Scientist: The surface this antibody Fv covers is a largely helical face, with adjoining loops, on the carrier domain of the nonribosomal peptide synthetase easA from Emericella nidulans.

The target reads: EPETLLERQVQQAWADVLRLPPTQIPIEHKSFLSVGGDSITAMHVVSWLRVRGITVAVRDVLESKSVAQLAQTAEVKD

The starting binder reads: VH: EVQLQQSGPELVKPGASVKISCKTSGYTFEDNLIYWVKQSLGKSLEWIGGNLFEFDNPTYKQFFKGKATLTVDKSSSTAYMELRSLTSEDSAVYYCARNDNPFNLAMYFWGQGTSVTVSS VL: DIVMTQSQKFMSTSVGDRVSVTCKSSQNVGNYLAWYQQKPGQSPKALIYSASNRASGVPDHFTGSGSGTDFTLTISNVQSADLAEYFCQQEYNSNFTFGGGTKLEIK

This is the structural model for those sequences.
């Protein structure tokens, strides 16, 4: 249940990279690692978002507690 | 100008452990993955696992869990792989490798390799 | 594991020829495929990433093509320096796997 377009894009990035339906990626309360992510898939998330004009650090992908929290770290290119 | 310098050859007894170093220099270490690869004589390349320099959080191929331990010492720009409980099946050349940038996860830069020989 | 198959273990060719090294994946890997060259006694060297992009310093007679499950490394106007073994590798998921290799011999 993303509140923003950015949250929706982060959710979709996790889903695509992890090969999961977006409905299995909660917006809150689950970290990337807890849904099956790792350092390599975290780098894929960085790439997925960057080509769409959204910048996150790999550290933030690994350390954020949720999709919502990661979205708060993102820098969006015009 | 990115360089990965690995530690020298190892000749060890069965049951021992070795720790291979991979010192990086050049461009940058942030947001970079260090990969480890095994190549036995006459065999293809096998990916062992990877680790982040910025954030010591290793990922392993299942077969190598319990065999290999990957660590990073950020202050010395050095990645390590420890192999434990060595057998003759572990005799191989081991490489470290690094990606180029976040958009290119290929094993772009390679170390020179470290030969490990497990003798009886 | 995603199995990467290089059906030709050995290929023999002559300087000036055009050769194609093939790689097939057991499932769709999109364009997440790299090619490596390993000359005798040397470390592997990246040639191609993302199926078709040449790594820095790689001569333009190396061309990567394909997507999905079928990939080709084409070496046009083969040079004696192209004597090497060539490996494909998928980076589609975090469990990276390599092809078995294709050794190119130059007559």

Colleague: Numbering is sequential along each chain, with binder residues marked heavy or light. All structures and outcomes here are computed predictions, not measurements. Each round is compared with the incumbent, the best design so far.

Scientist: Light S94 hydrogen-bonds to target D38 and rests against I40. Does S94I reduce predicted affinity?

Colleague: Yes, sharply, and no reliable binding arrangement emerges. Isoleucine cannot supply that hydrogen bond, and its branched side chain probably crowds the aspartate.

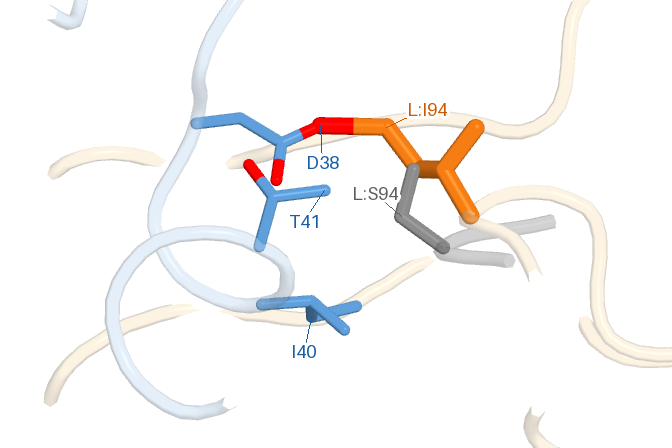
Light S94I near target D38, I40 and T41, with the old side chain gray, the new one orange and the target's residues blue. Each close-up shows one of several predicted models, with close polar atoms joined by dashes; the text counts only contacts that most of the models share.

Scientist: Heavy E54 has a backbone hydrogen bond with target R59. Does E54Q make the binder bind better?

Colleague: No, predicted binding stays about the same, so the incumbent stands. Q54 has no consistent target contact, suggesting that neither the bond nor the charge contributes much.

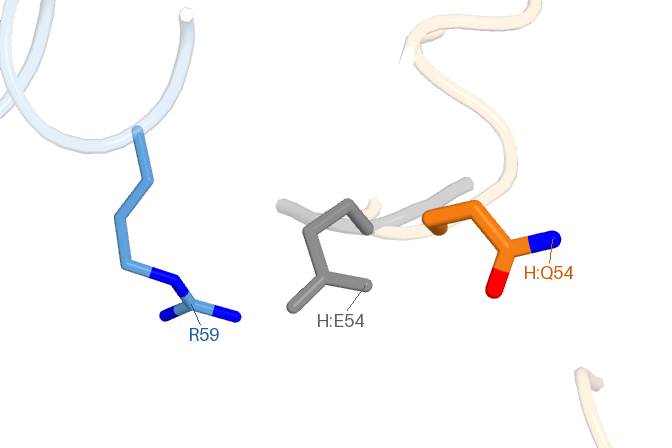
Heavy E54Q beside target R59.

Scientist: Heavy F55 lies against target R59, L62 and E63, while light Y92 contacts R19 and hydrogen-bonds to it. Are heavy F55N and light Y92N together expected to enhance or reduce affinity?

Colleague: They are expected to reduce it greatly, and the binder's placement becomes uncertain. Two small amides probably cannot replace the surface those rings bury, though the blame can't be divided.

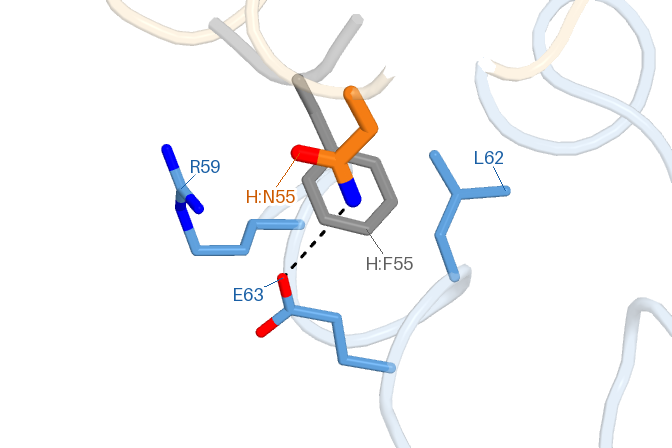
Heavy F55N with target R59, L62 and E63.

Scientist: Take the same two residues and contacts. Do heavy F55L and light Y92W reduce predicted affinity?

Colleague: No, they raise it, and this becomes the incumbent. Heavy L55 settles against target V58 and R59. Light W92 keeps the packing and backbone hydrogen bond with R19, though Y92's additional bond disappears. Heavy T59 gains contact with target I40 and a hydrogen bond to the S39 backbone. Leucine plausibly suits the nonpolar valine, and tryptophan offers arginine a broad face, but neither earns separate credit.

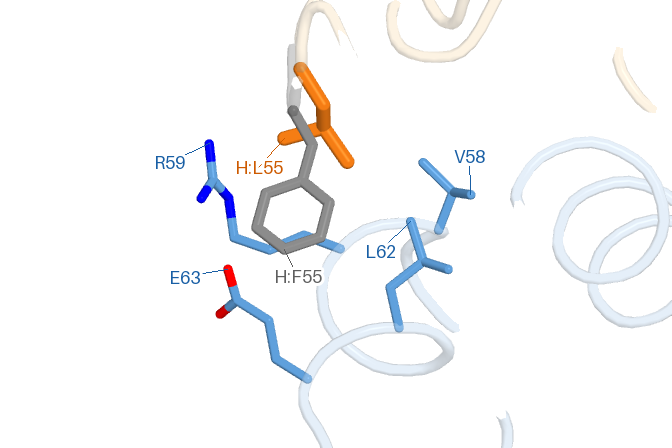
Heavy F55L among target V58, R59, L62 and E63.

Scientist: Heavy F103, in CDR-H3, leans on target R50 and V51. Does F103L improve binding?

Colleague: Yes, predicted binding goes up, and the replacement is carried forward. L103 retains R50 but loses V51. Leucine may fit more comfortably along the arginine's aliphatic stem, although the contacts alone don't explain the gain.

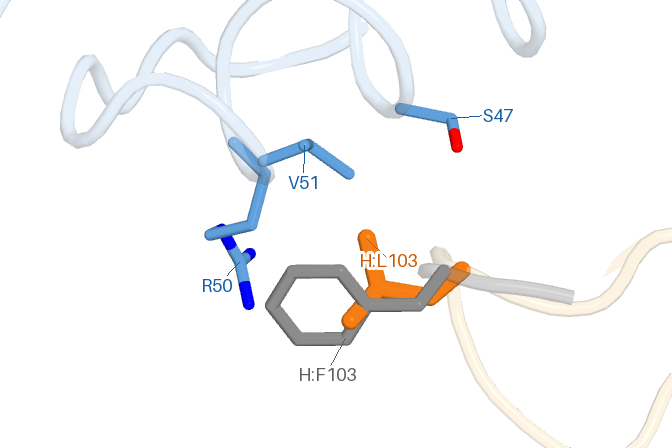
Heavy F103L next to target S47, R50 and V51.

Scientist: Heavy L105 sits against target M43 and H44. Is L105Y expected to enhance or reduce affinity?

Colleague: It is expected to reduce it. Y105 keeps H44 but loses M43, which heavy D31 now reaches. Heavy L103 loses target R50, and light Y32 trades H44 for R19. The larger ring probably disturbs the surrounding fit, so leucine stays.

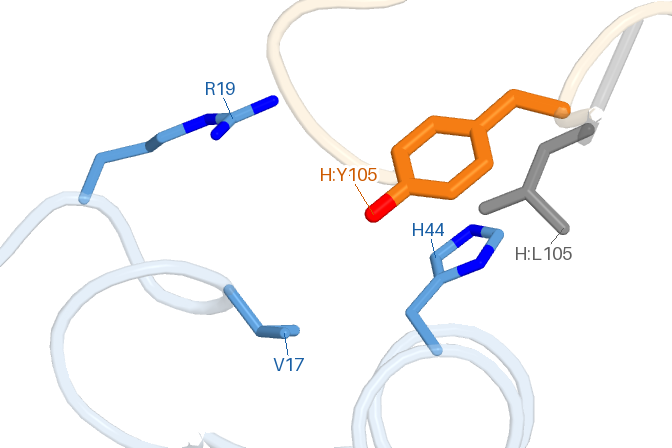
Heavy L105Y with target V17, R19 and H44, the old binder overlaid on the new pose.

Scientist: Heavy N57 forms a backbone hydrogen bond with target S39. Does N57E reduce predicted affinity?

Colleague: No, it leaves it roughly as is, and the incumbent keeps asparagine. E57 preserves the bond, although light Y32 loses target H44. A backbone interaction can plausibly tolerate a different side chain.

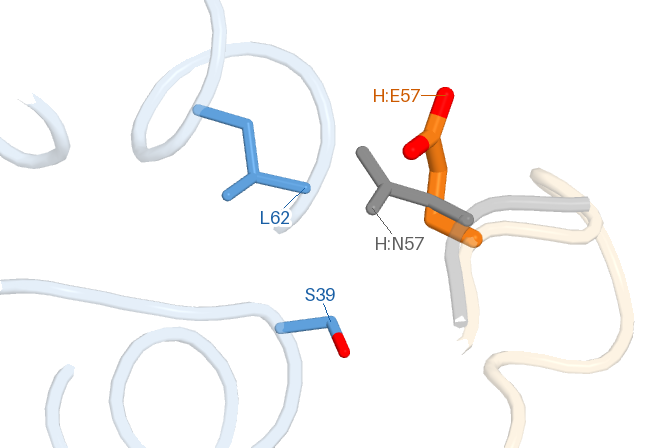
Heavy N57E near target S39 and L62.

Scientist: Heavy L52, in CDR-H2, touches target S39, M43 and V58. Does L52H make it bind better?

Colleague: No, it is predicted to bind far worse. H52 holds only V58, and heavy T59 loses its bond to the target S39 backbone, though heavy L55 gains L62. A flat, polar imidazole seems poorly suited to the space between methionine and valine.

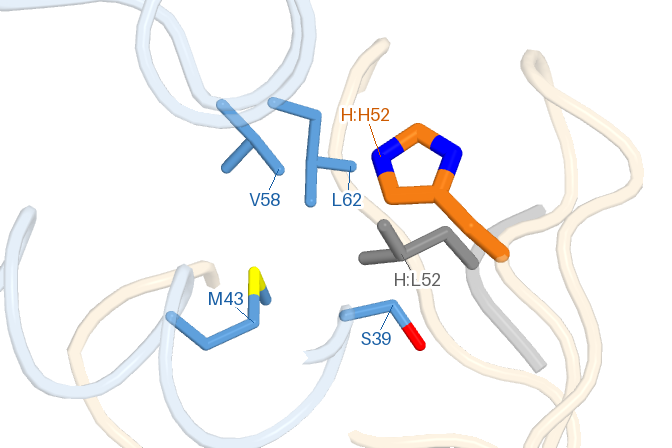
Heavy L52H among target S39, M43, V58 and L62.

Scientist: Back to heavy L103, which rests on target R50. Is L103G expected to enhance or reduce affinity?

Colleague: A large reduction is expected. G103 only grazes target S47 and R50. Glycine removes the packing surface and may loosen the loop. Since leucine also beats phenylalanine, a medium-sized hydrophobic side chain seems to fit best.

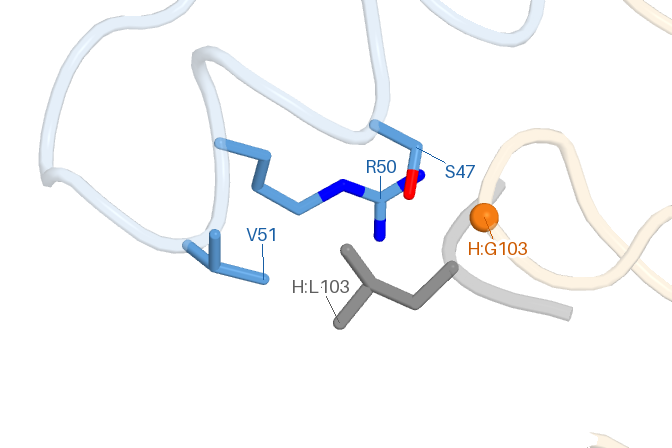
Heavy L103G facing target S47, R50 and V51.

Scientist: Heavy Y35 just brushes target I40. Does Y35K reduce predicted affinity?

Colleague: Yes, severely. K35 makes no lasting target contact. So small a contact loss hardly explains the result; perhaps the ring supports neighbouring binder loops, or a charge is costly near this hydrophobic spot.

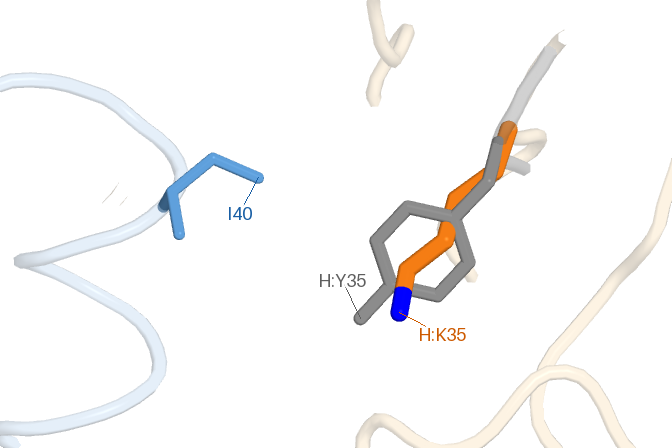
Heavy Y35K near target I40.

Scientist: Heavy D31 lies against target V58. Does D31Y improve binding?

Colleague: No, predicted binding is worse. Y31 reaches target M43 and A57 as well as V58, while heavy N57 gains packing with S39 and heavy P102 with R50. However, heavy L33 loses target I40 and light Y32 loses H44. The added bulk may cost more in overall fit than it earns locally.

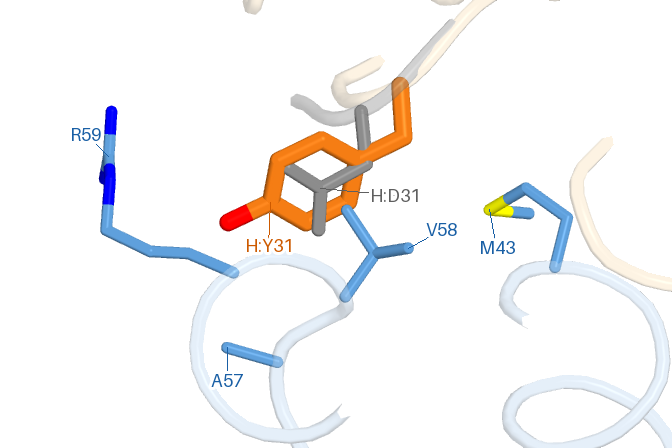
Heavy D31Y with target M43, A57, V58 and R59.

Scientist: Light E91 has a backbone hydrogen bond with target H44, and light W92 has one with R19, which it also lies against. Are E91T and W92Y together expected to enhance or reduce affinity?

Colleague: They are expected to reduce it. Both backbone bonds survive, and Y92 regains its additional bond to target R19, so the contacts don't explain the decline. Losing the glutamate, the broader ring or both could be responsible.

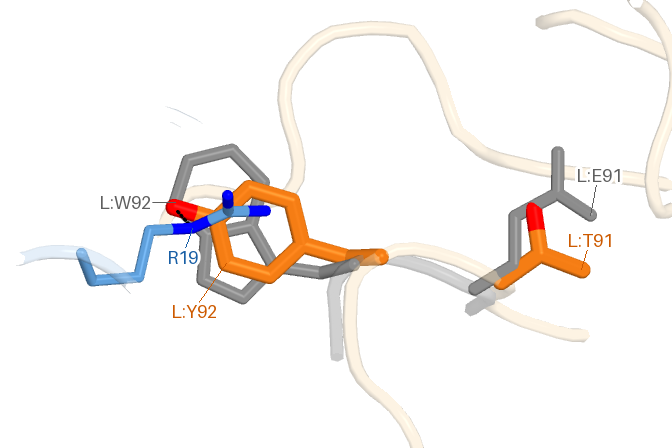
Light W92Y and E91T, with target R19.

Scientist: Heavy L55 contacts target V58 and R59. Does L55W reduce predicted affinity?

Colleague: Yes, it does. W55 gives up both for L62. Heavy D31, L103 and L105 gain target M43, V51 and S47 respectively, while light Y32 loses H44. Tryptophan is probably too bulky to sit where leucine does.

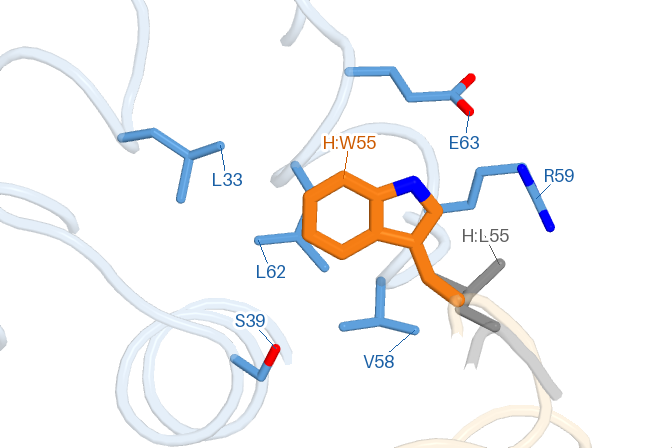
Heavy L55W amid target residues including V58, R59, L62 and E63.

Scientist: Consider light E91 alone, with its backbone bond to target H44. Does E91Q make it bind better?

Colleague: No, predicted binding is far worse, yet Q91 keeps that bond. The contacts offer no explanation. Glutamine is nearly the same shape, so the negative charge may matter, perhaps within the antibody itself. That would also fit the decline when E91T is present.

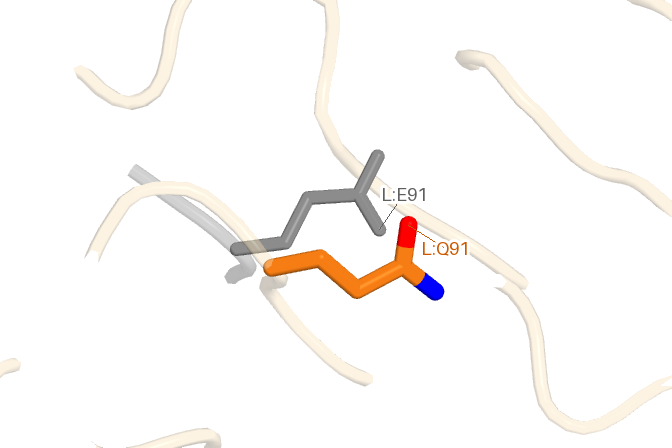
Light E91Q, with no target residue near enough to be drawn.

Scientist: Heavy P102 only skims target M43, V46, S47 and R50. Is P102I expected to enhance or reduce affinity?

Colleague: It is expected to enhance it, giving a new incumbent. I102 nestles against all of them and makes a backbone hydrogen bond with S47. Heavy N57 gains packing with target S39, heavy D31 loses V58, and light Y32 moves from H44 to R19. Isoleucine probably fills a patch of helix surface that proline leaves mostly uncovered.

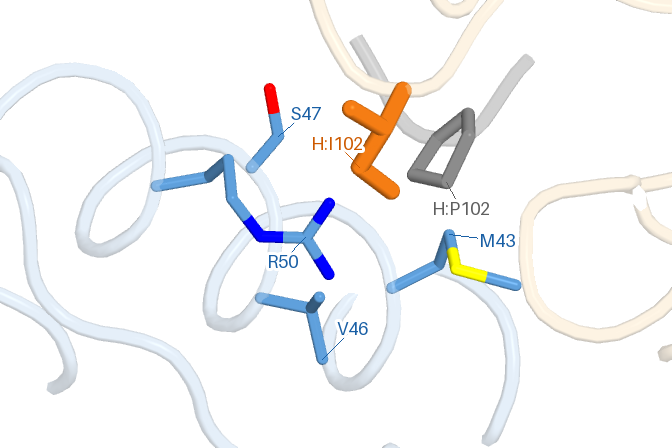
Heavy P102I against target M43, V46, S47 and R50.

Scientist: Heavy L33 touches target I40 and M43, and light S94 still bonds to D38 and touches I40. Do heavy L33E and light S94N reduce predicted affinity?

Colleague: Yes, greatly. Heavy E33 keeps only M43. Light N94 contacts D38 and I40, but its bond with D38 now involves backbone. Heavy L52, L55 and N57 also lose interactions around target S39 and V58, despite gains elsewhere at H44 and S47. A carboxylate beside hydrophobic residues is a plausible cause, but the two effects can't be separated.

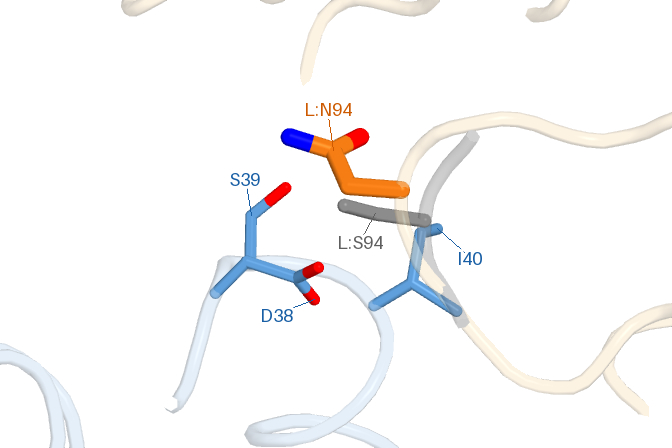
Light S94N with target D38, S39 and I40, the old binder overlaid on the new pose.

Scientist: Heavy L52 touches target S39, M43 and V58, and heavy L105 now touches M43, H44 and S47. Do L52W and L105Q together improve binding?

Colleague: No, predicted binding is far worse. W52 keeps leucine's partners, but Q105 retains only M43, and the binder shifts. Heavy L33 loses target I40, heavy L55 loses V58 and heavy N57 loses packing with S39, while contacts return elsewhere at V58 and H44. Extra bulk at one position, polarity at the other, or both may unseat it.

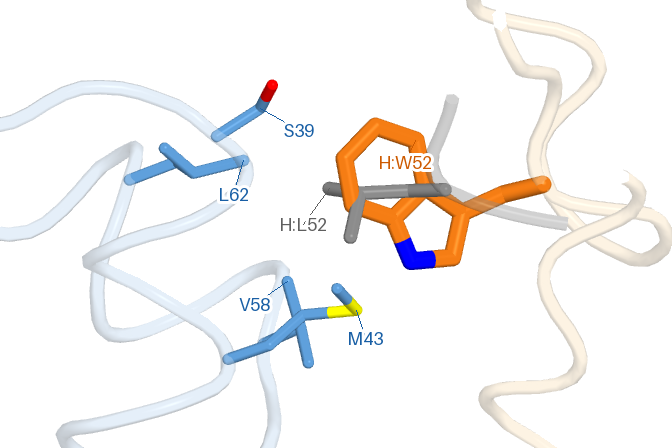
Heavy L52W beside target S39, M43, V58 and L62.

Scientist: Which design comes out best overall?

Colleague: The one carrying heavy F55L, P102I and F103L with light Y92W. It is predicted to bind far better than the start, with a confidently modelled interface.

Its sequence is: VH: EVQLQQSGPELVKPGASVKISCKTSGYTFEDNLIYWVKQSLGKSLEWIGGNLFELDNPTYKQFFKGKATLTVDKSSSTAYMELRSLTSEDSAVYYCARNDNILNLAMYFWGQGTSVTVSS VL: DIVMTQSQKFMSTSVGDRVSVTCKSSQNVGNYLAWYQQKPGQSPKALIYSASNRASGVPDHFTGSGSGTDFTLTISNVQSADLAEYFCQQEWNSNFTFGGGTKLEIK

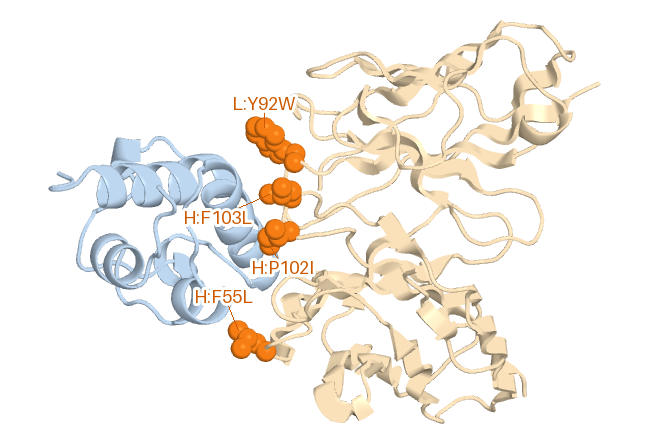
The whole final complex, with the target pale blue, the binder pale orange and the side chains that differ from the start as orange spheres.

Scientist: So what does this target want from a binder?

Colleague: The predictions favor medium-sized aliphatic side chains across its helical face. Heavy L33, L52 and L105 surround target M43, heavy I102 covers M43, V46, S47 and R50, heavy L103 meets R50 and V51 in the final model, and heavy L55 meets V58 and R59. Target I40 is covered by heavy L33 and light F96.

Around that core, they favor small hydroxyl side chains, with light S94 bonding to target D38 and heavy T59 to S39. Light W92 offers target R19 an aromatic face, though its benefit is never isolated, and heavy D31 ends up in a salt bridge with R50. Heavy Y35 and light E91 appear worth keeping despite little direct contact, whereas heavy positions 54 and 57 tolerate the replacements tried.

The predictions disfavor bulky rings at heavy 31, 55 and 105, histidine at heavy 52, glycine at heavy 103 and isoleucine at light 94. They also suggest keeping new charges away from target I40, and judging a side chain by its fit rather than by how many neighbours it touches.